# Minibinder substitutions against a ribbon-helix-helix domain-containing protein from Gammaproteobacteria

Target sequence: MKKTFKTRNAELAGIGRTSFRLEDTTWTALDMLAAKRGIRWQNWASEVLATQPDAPNRTALIRAALADELMAEQIHTIAESGSVEADSHHEIIGNGYWRLNDEQLQSELDGATIVTRDSSFAAFTLLTGYKDKSYGGSPFVIIQNELRGQLHLMIAPDVD

Starting binder sequence: MSPFKSNKEIYLIAQALIMLIRYLKRNNPGNEEIIERIKEKLRDMIKGADPEIREKILPLIEEL

The two are predicted to dock like this:
Amino acid sequence: MKKTFKTRNAELAGIGRTSFRLEDTTWTALDMLAAKRGIRWQNWASEVLATQPDAPNRTALIRAALADELMAEQIHTIAESGSVEADSHHEIIGNGYWRLNDEQLQSELDGATIVTRDSSFAAFTLLTGYKDKSYGGSPFVIIQNELRGQLHLMIAPDVD
Amino acid sequence: MSPFKSNKEIYLIAQALIMLIRYLKRNNPGNEEIIERIKEKLRDMIKGADPEIREKILPLIEEL
């Protein structure tokens, strides 16, 4: 399948006239994200660029932020559909996947050792670690959603 | 450089990262950039691991 690129020009608040060259499918995703938030893509782009005003590659920053927000949106959507309940046992979404609210996330982290913490993503932090012996000592990966009020994803392989 | 305690821990956390990547590929069109960034982190973690771990994990990464 052939990738087609489009360039858009915009006057962005606090930035000035700027252009971005992205794939057509990437523009479609960006327009859909902005529409869901009730804003124009230019407003979204201005907010992203304001987080790193001295970034040397604005297109790369836009692309990375879009990818991060799409993933955070997906995690929130899946979690909202089936895992927001206050069940102390966490919802199981097959093969060691759990959707967590903030309270449940804190509970998991209180019983855990964090080995790595990667905050390089715009809308989430990637955590790796393991639970203490009272939880079987199982390893996990957590997507901690940085958007307020949204659910998180924990992945822990079966211990067998 | 590995912050993990043992080969078993590295192997299990690598499996969890592979599960995450598979989840993202199934459930979220447009995540290809995030997936590649996570795959890079997995490769970096494995570079610092013992050969035994690399032999087990590298084929799984290639399937992604």

All structures and binding outcomes here come from computational prediction, not from measurement.

## E9K and N27D

The first candidate is predicted to bind more weakly than the starting design, which serves as the parent. E9K reverses a charge in the binder's helix 1, and N27D adds one in the following loop. Neither design is placed reliably on the target, so contacts cannot explain the difference.

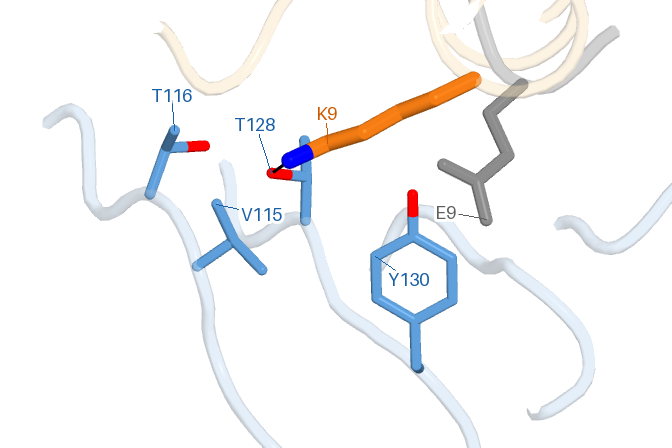
E9K near target Val115, Thr128 and Tyr130, with the old side chain gray, the new one orange and target residues blue. Throughout, dashed lines are the polar contacts of just the one model drawn; some don't hold up in repeat predictions, and the text doesn't count them.

## L12E, M19N, L20E and K41M

These substitutions are computed to be unfavorable. Three replace hydrophobic side chains in helix 1 with polar ones, while K41M removes a charge from helix 2. The binding geometry remains uncertain, and the parent is kept.

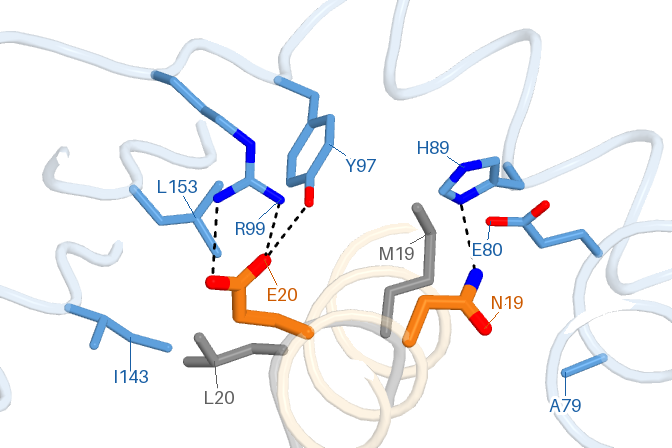
M19N and L20E near target His89, Tyr97, Arg99 and Leu153, with the parent overlaid on the candidate's pose.

## I13V, A16G, M19E and R37K

Predicted binding is weaker with this set, and it is dropped. Glycine at binder position 16 may loosen helix 1, but there is no dependable pose to support an explanation.

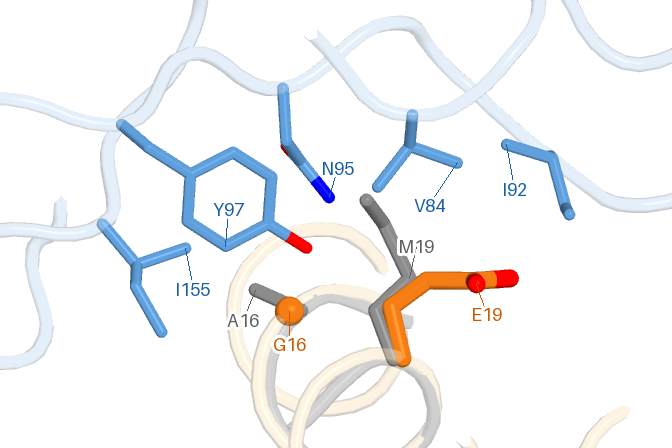
M19E and A16G near target Ile92, Asn95, Tyr97 and Ile155, with the parent overlaid on the candidate's pose.

## E9D and I13V

This pair is predicted to be beneficial and gives a new parent, now with a defined pose. In helix 1, binder Asp9 lies against target Tyr130 and hydrogen-bonds to it, while binder Val13 rests on target Thr128 and Pro139. Both side chains are shorter than before, which may help the helix settle onto the target's strands, though their effects cannot be separated.

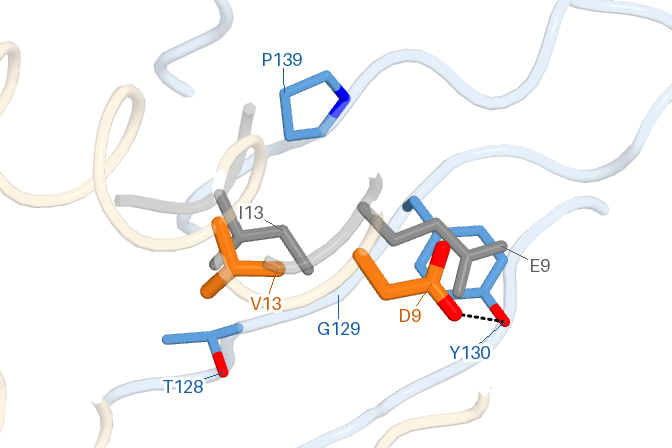
I13V and E9D with target Thr128, Gly129, Tyr130 and Pro139.

## K5I and L12A

The candidate is predicted to bind more weakly and is set aside. In the parent, binder Lys5 reaches from the N-terminal loop to target Tyr130, and binder Leu12 covers target Pro139. The shorter replacements may lack that reach, and the pose becomes uncertain.

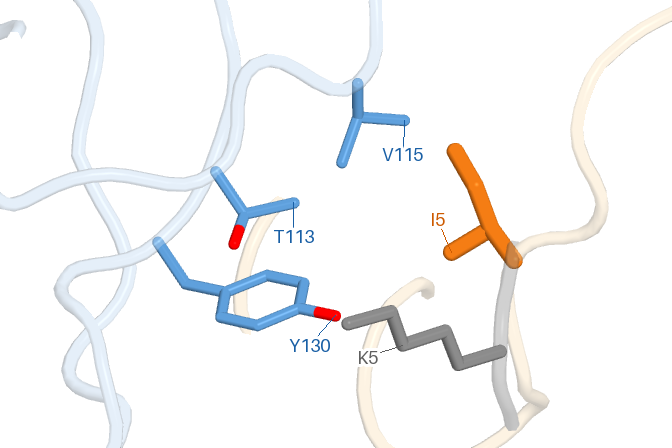
K5I near target Thr113, Val115 and Tyr130, with the candidate overlaid on the parent's pose.

## E32Y and I38T

Together, these helix 2 substitutions are predicted to be damaging. Binder Glu32 only grazes target Lys3 in the parent, as binder Ile38 does target Phe121. Such light contacts do little to explain why the candidate has no reliable placement. The parent stays.

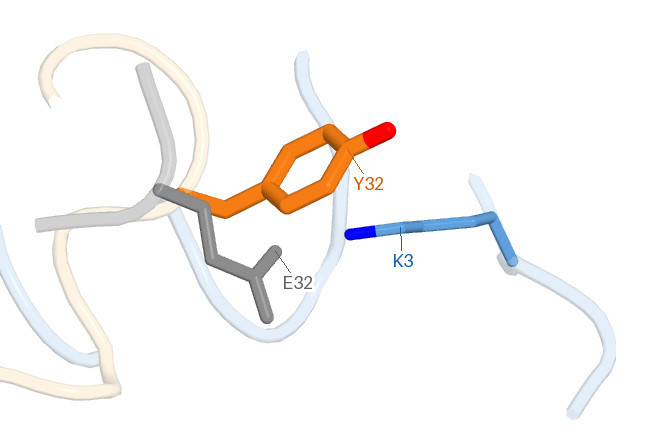
E32Y near target Lys3, with the candidate overlaid on the parent's pose.

## D9E, M19A, Y23F and L42I

Predicted binding is much stronger, and all four substitutions pass into the next parent. Binder Phe23, in helix 1, keeps the tyrosine's contacts with target Ile78, Tyr97 and Leu153 and adds Ile155, which binder Met19 used to touch. The smaller binder Ala19 retains only target Pro157. Removing a hydroxyl and trimming a neighbor plausibly lets the ring fit this hydrophobic patch better.

Binder Glu9 keeps the hydrogen bond to target Tyr130 and also reaches Val115, while binder Ile42 has no consistent target contact. The pose shifts, bringing binder Phe4 onto target Thr116 and binder Val13 onto target Val115, so no single substitution can take the credit.

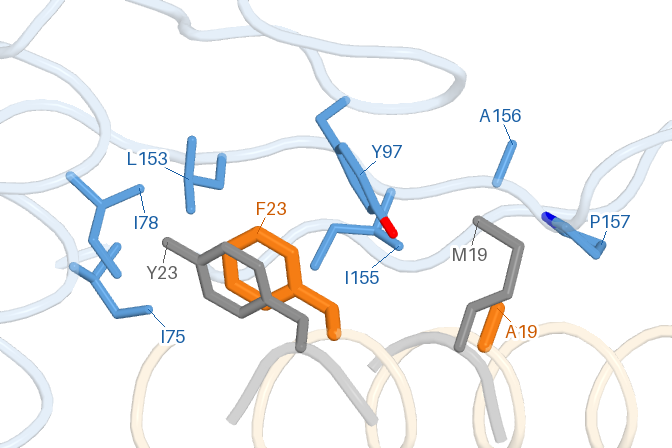
Y23F and M19A with target Ile78, Tyr97, Leu153, Ile155 and Pro157.

## L12S, L17Q, R26P and N28Q

This combination is computed to be strongly unfavorable and is discarded. Binder Leu12 lies against target Tyr130 and Pro139, whereas serine only brushes Pro139. Binder Gln17 trades leucine's packing against target Thr128 for a hydrogen bond, and binder Gln28 loses the loop's hydrogen bond to target Gln74. Binder position 26 has no stable target contact, but proline could distort the end of helix 1.

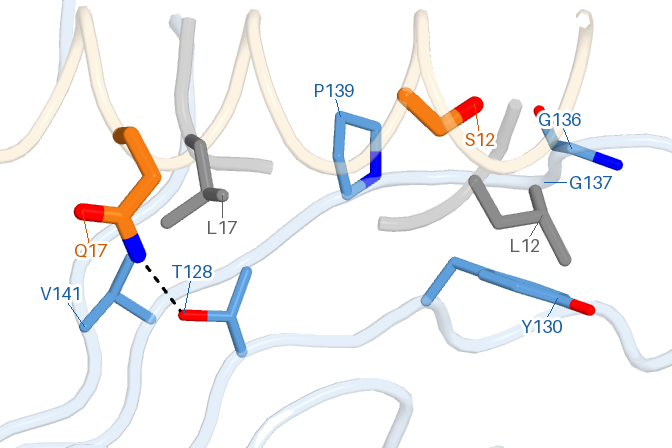
L12S and L17Q with target Thr128, Tyr130, Pro139 and Val141.

## N27Y and I34H

With these two substitutions, predicted binding is weaker, so the parent is retained. Binder Tyr27 meets target Tyr97, where asparagine only skimmed target Ile78. In helix 2, binder His34 gains a hydrogen bond to target Asp68 and touches Phe121, but gives up isoleucine's contacts with target Met71 and Phe124. Binder Ile38 also leaves target Leu126. Here the lost hydrophobic contact may outweigh the polar gain.

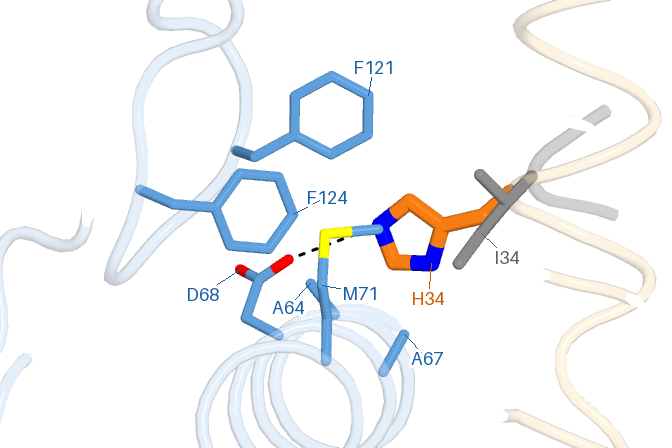
I34H with target Ala67, Asp68, Met71, Phe121 and Phe124.

## E9M, L12V, A16W and L24R

The candidate is predicted to bind far more weakly and is not kept. Its pose is uncertain, but the parent suggests causes. Binder Ala16 sits against target Pro139 and Phe140, probably with no room for tryptophan. Methionine cannot reproduce binder Glu9's hydrogen bond to target Tyr130, valine shortens binder position 12, and arginine brings charge to where binder Leu24 meets target Met71.

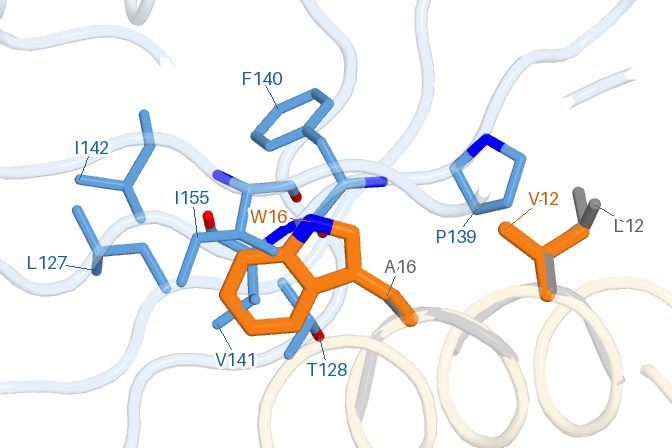
A16W and L12V near target Thr128, Pro139, Phe140 and Val141, with the candidate overlaid on the parent's pose.

## R26E and E33R

These charge reversals are predicted to be deleterious, leaving the parent unchanged. Binder position 26 still makes no lasting target contact. Binder Arg33, in helix 2, stays against target Ala64 and adds a salt bridge to Asp68, but binder Lys41 loses its hydrogen bond to target Ser120 and its contact with Phe121. The new pairing may come at the expense of contacts farther along the helix.

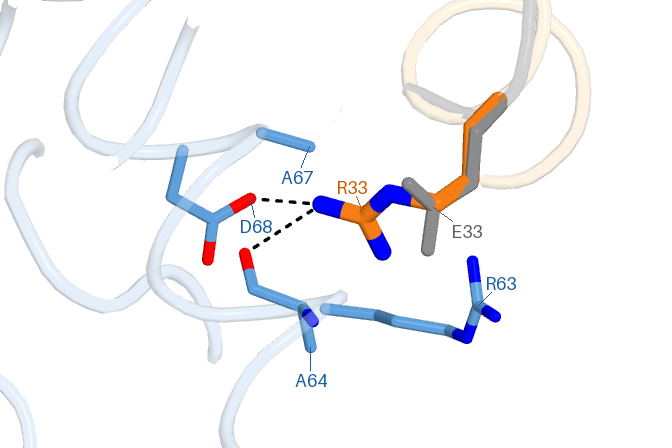
E33R with target Arg63, Ala64, Ala67 and Asp68.

## A16G, L17Y, F23Y and R43Y

Predicted binding weakens, and the set is dropped. In a shifted pose, binder Tyr23 keeps target Leu153 but exchanges Ile78, Tyr97 and Ile155 for Phe124 and Ile143. Binder Gly16 loses alanine's seat on target Pro139 and Phe140, and binder Tyr17 moves from target Thr128 to hydrogen-bond with Asp118. Binder Tyr43 has no consistent partner, and binder Glu9 releases target Tyr130. The new contacts apparently do not make up for the old.

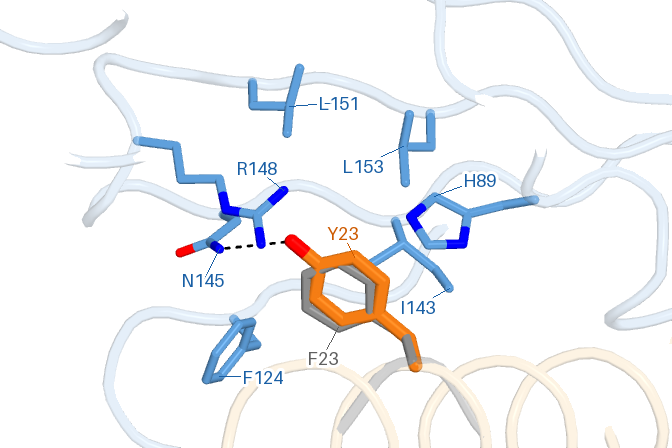
F23Y near target Phe124, Ile143 and Leu153, with the parent overlaid on the candidate's pose.

## L12K, N27Y, N31F and I34H

This set is predicted to be advantageous and becomes the parent. Binder Lys12 preserves leucine's contacts with target Tyr130 and Pro139 and adds a hydrogen bond to the backbone of Gly137. Where the asparagines made only glancing contact, binder Tyr27 now leans on target Ile78, and binder Phe31 on target Met71 and Gln74. Binder His34 again hydrogen-bonds to target Asp68 and trades Phe124 for Phe121, but this time keeps Met71.

N27Y and I34H were computed to be unfavorable as a pair, so adding L12K, N31F or both makes the difference. The Phe31 ring may supply hydrophobic contact that the pair lacked.

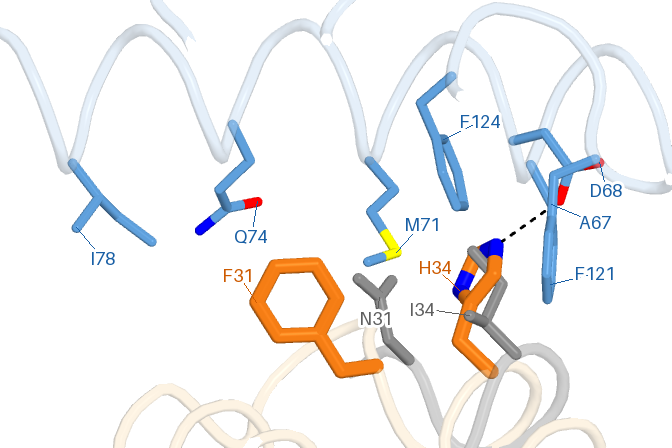
I34H and N31F with target Ala67, Asp68, Met71, Gln74 and Phe121.

## A16K and H34Q

The pair is predicted to be highly damaging and is discarded. No trustworthy pose remains. Lysine probably crowds binder Ala16's space beside target Pro139 and Phe140. Glutamine can form hydrogen bonds, but lacks the ring that binder His34 sets against target Ala67, Met71 and Phe121.

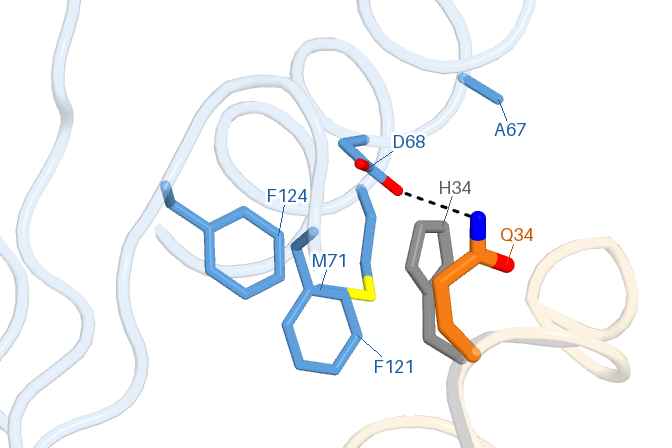
H34Q with target Ala67, Asp68, Met71 and Phe121.

## K12L, Q15N, F23Y and R37K

Predicted binding is much weaker, so the parent stands. The candidate cannot be placed with confidence. Binder Leu12 cannot make lysine's hydrogen bond to target Gly137, and binder Tyr23 brings a hydroxyl to the largely hydrophobic patch around target Ile75, Ile78 and Leu153. R37K alters the helix 2 residue that forms a salt bridge with target Asp68. Binder Gln15 has only marginal contacts to lose.

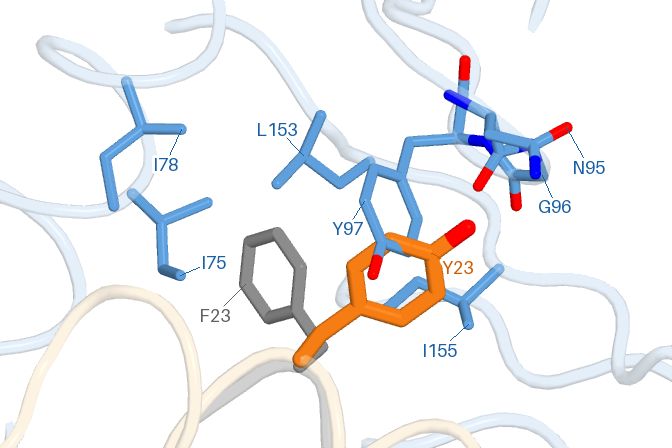
F23Y near target Ile75, Ile78, Tyr97, Leu153 and Ile155, with the candidate overlaid on the parent's pose.

## L24N, F31Y, R37Y and I38M

These substitutions are computed to be very unfavorable and are not carried forward. The pose is again uncertain. Binder Leu24 and Phe31 both contact target Met71, and their replacements are more polar. Tyrosine cannot form binder Arg37's salt bridge to target Asp68, and methionine reshapes binder Ile38's contact with target Leu126. Any of these could contribute.

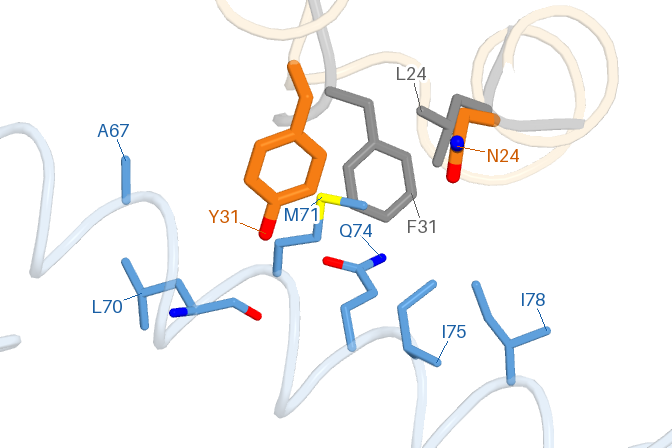
F31Y and L24N near target Met71, Gln74, Ile75 and Ile78, with the candidate overlaid on the parent's pose.

## E9D and R37K

Although both charges are preserved, the candidate is predicted to bind far more weakly and is dropped. Binder Asp9 still hydrogen-bonds to target Tyr130 but touches Pro139 instead of Val115. Binder Lys37 stays against target Phe121 without the salt bridge to Asp68. The pose shifts, and binder Lys12 loses target Tyr130 and Gly137. E9D was part of an earlier predicted gain, so its effect may depend on context, or R37K may account for the loss.

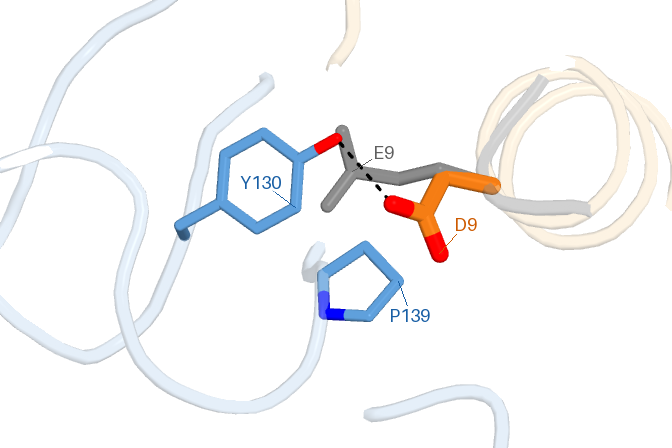
E9D with target Tyr130 and Pro139, with the parent overlaid on the candidate's pose.

## Q15A and L60E

This pair is predicted to be strongly deleterious, and the parent is kept. Binder Ala15 exchanges glutamine's faint contacts with target Pro139 and Pro157 for one with Val159, and binder Leu20 loses target Leu126. These small changes hardly explain the outcome. Binder position 60, in helix 3, has no consistent target contact, so glutamate may instead disturb the binder's own fold.

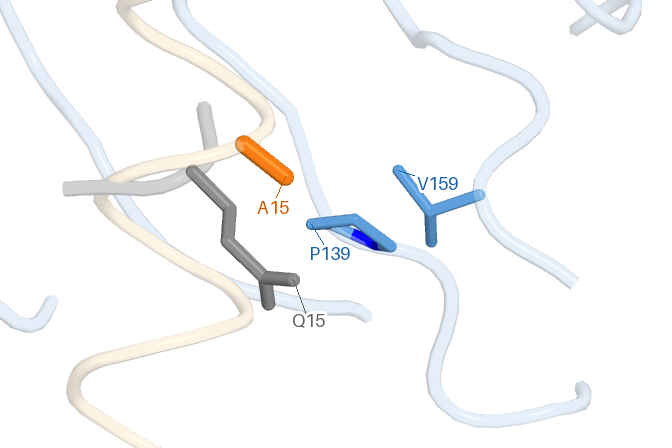
Q15A with target Pro139 and Val159.

## The resulting design

The best design carries L12K, I13V, M19A, Y23F, N27Y, N31F, I34H and L42I, with position 9 back at glutamate. It has a confidently modelled interface and is predicted to bind far more tightly than the starting design.

Final binder sequence: MSPFKSNKEIYKVAQALIALIRFLKRYNPGFEEHIERIKEKIRDMIKGADPEIREKILPLIEEL

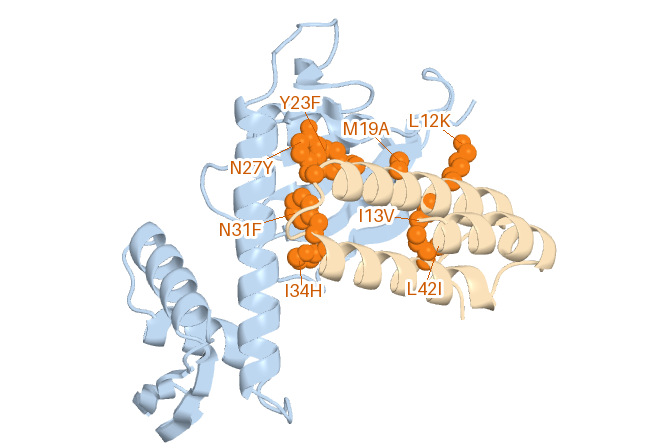
The final complex, with the target pale blue, the binder pale orange and side chains that differ from the start as orange spheres.

## What the predictions favor for this target

The predictions favor a hydrophobic face on binder helix 1, laid across the target's strands. Binder Val13 and Leu17 meet target Thr128, Leu20 covers target Leu126, Val141 and Ile143, and Phe23 fills the patch formed by target Ile75, Ile78, Tyr97, Leu153 and Ile155. Alanine suits binder positions 16 and 19, next to target Pro139 and Pro157. Binder Leu24, Tyr27 and Phe31 extend the hydrophobic contact onto the target helix bearing Met71 and Ile78.

Long polar side chains are favored at the edges: binder Glu9 for target Tyr130, Lys12 for the target Gly137 backbone, Arg37 for target Asp68, and Lys41 for target Asp118 and Ser120. Binder His34 also engages target Asp68, but is favored only alongside Lys12 and Phe31.

The predictions argue against glycine or bulky residues at binder position 16, short side chains at 12, tyrosine at 23, polar residues at 24 and replacement of Arg37. Every candidate carried several substitutions, so these preferences are inferred from combinations.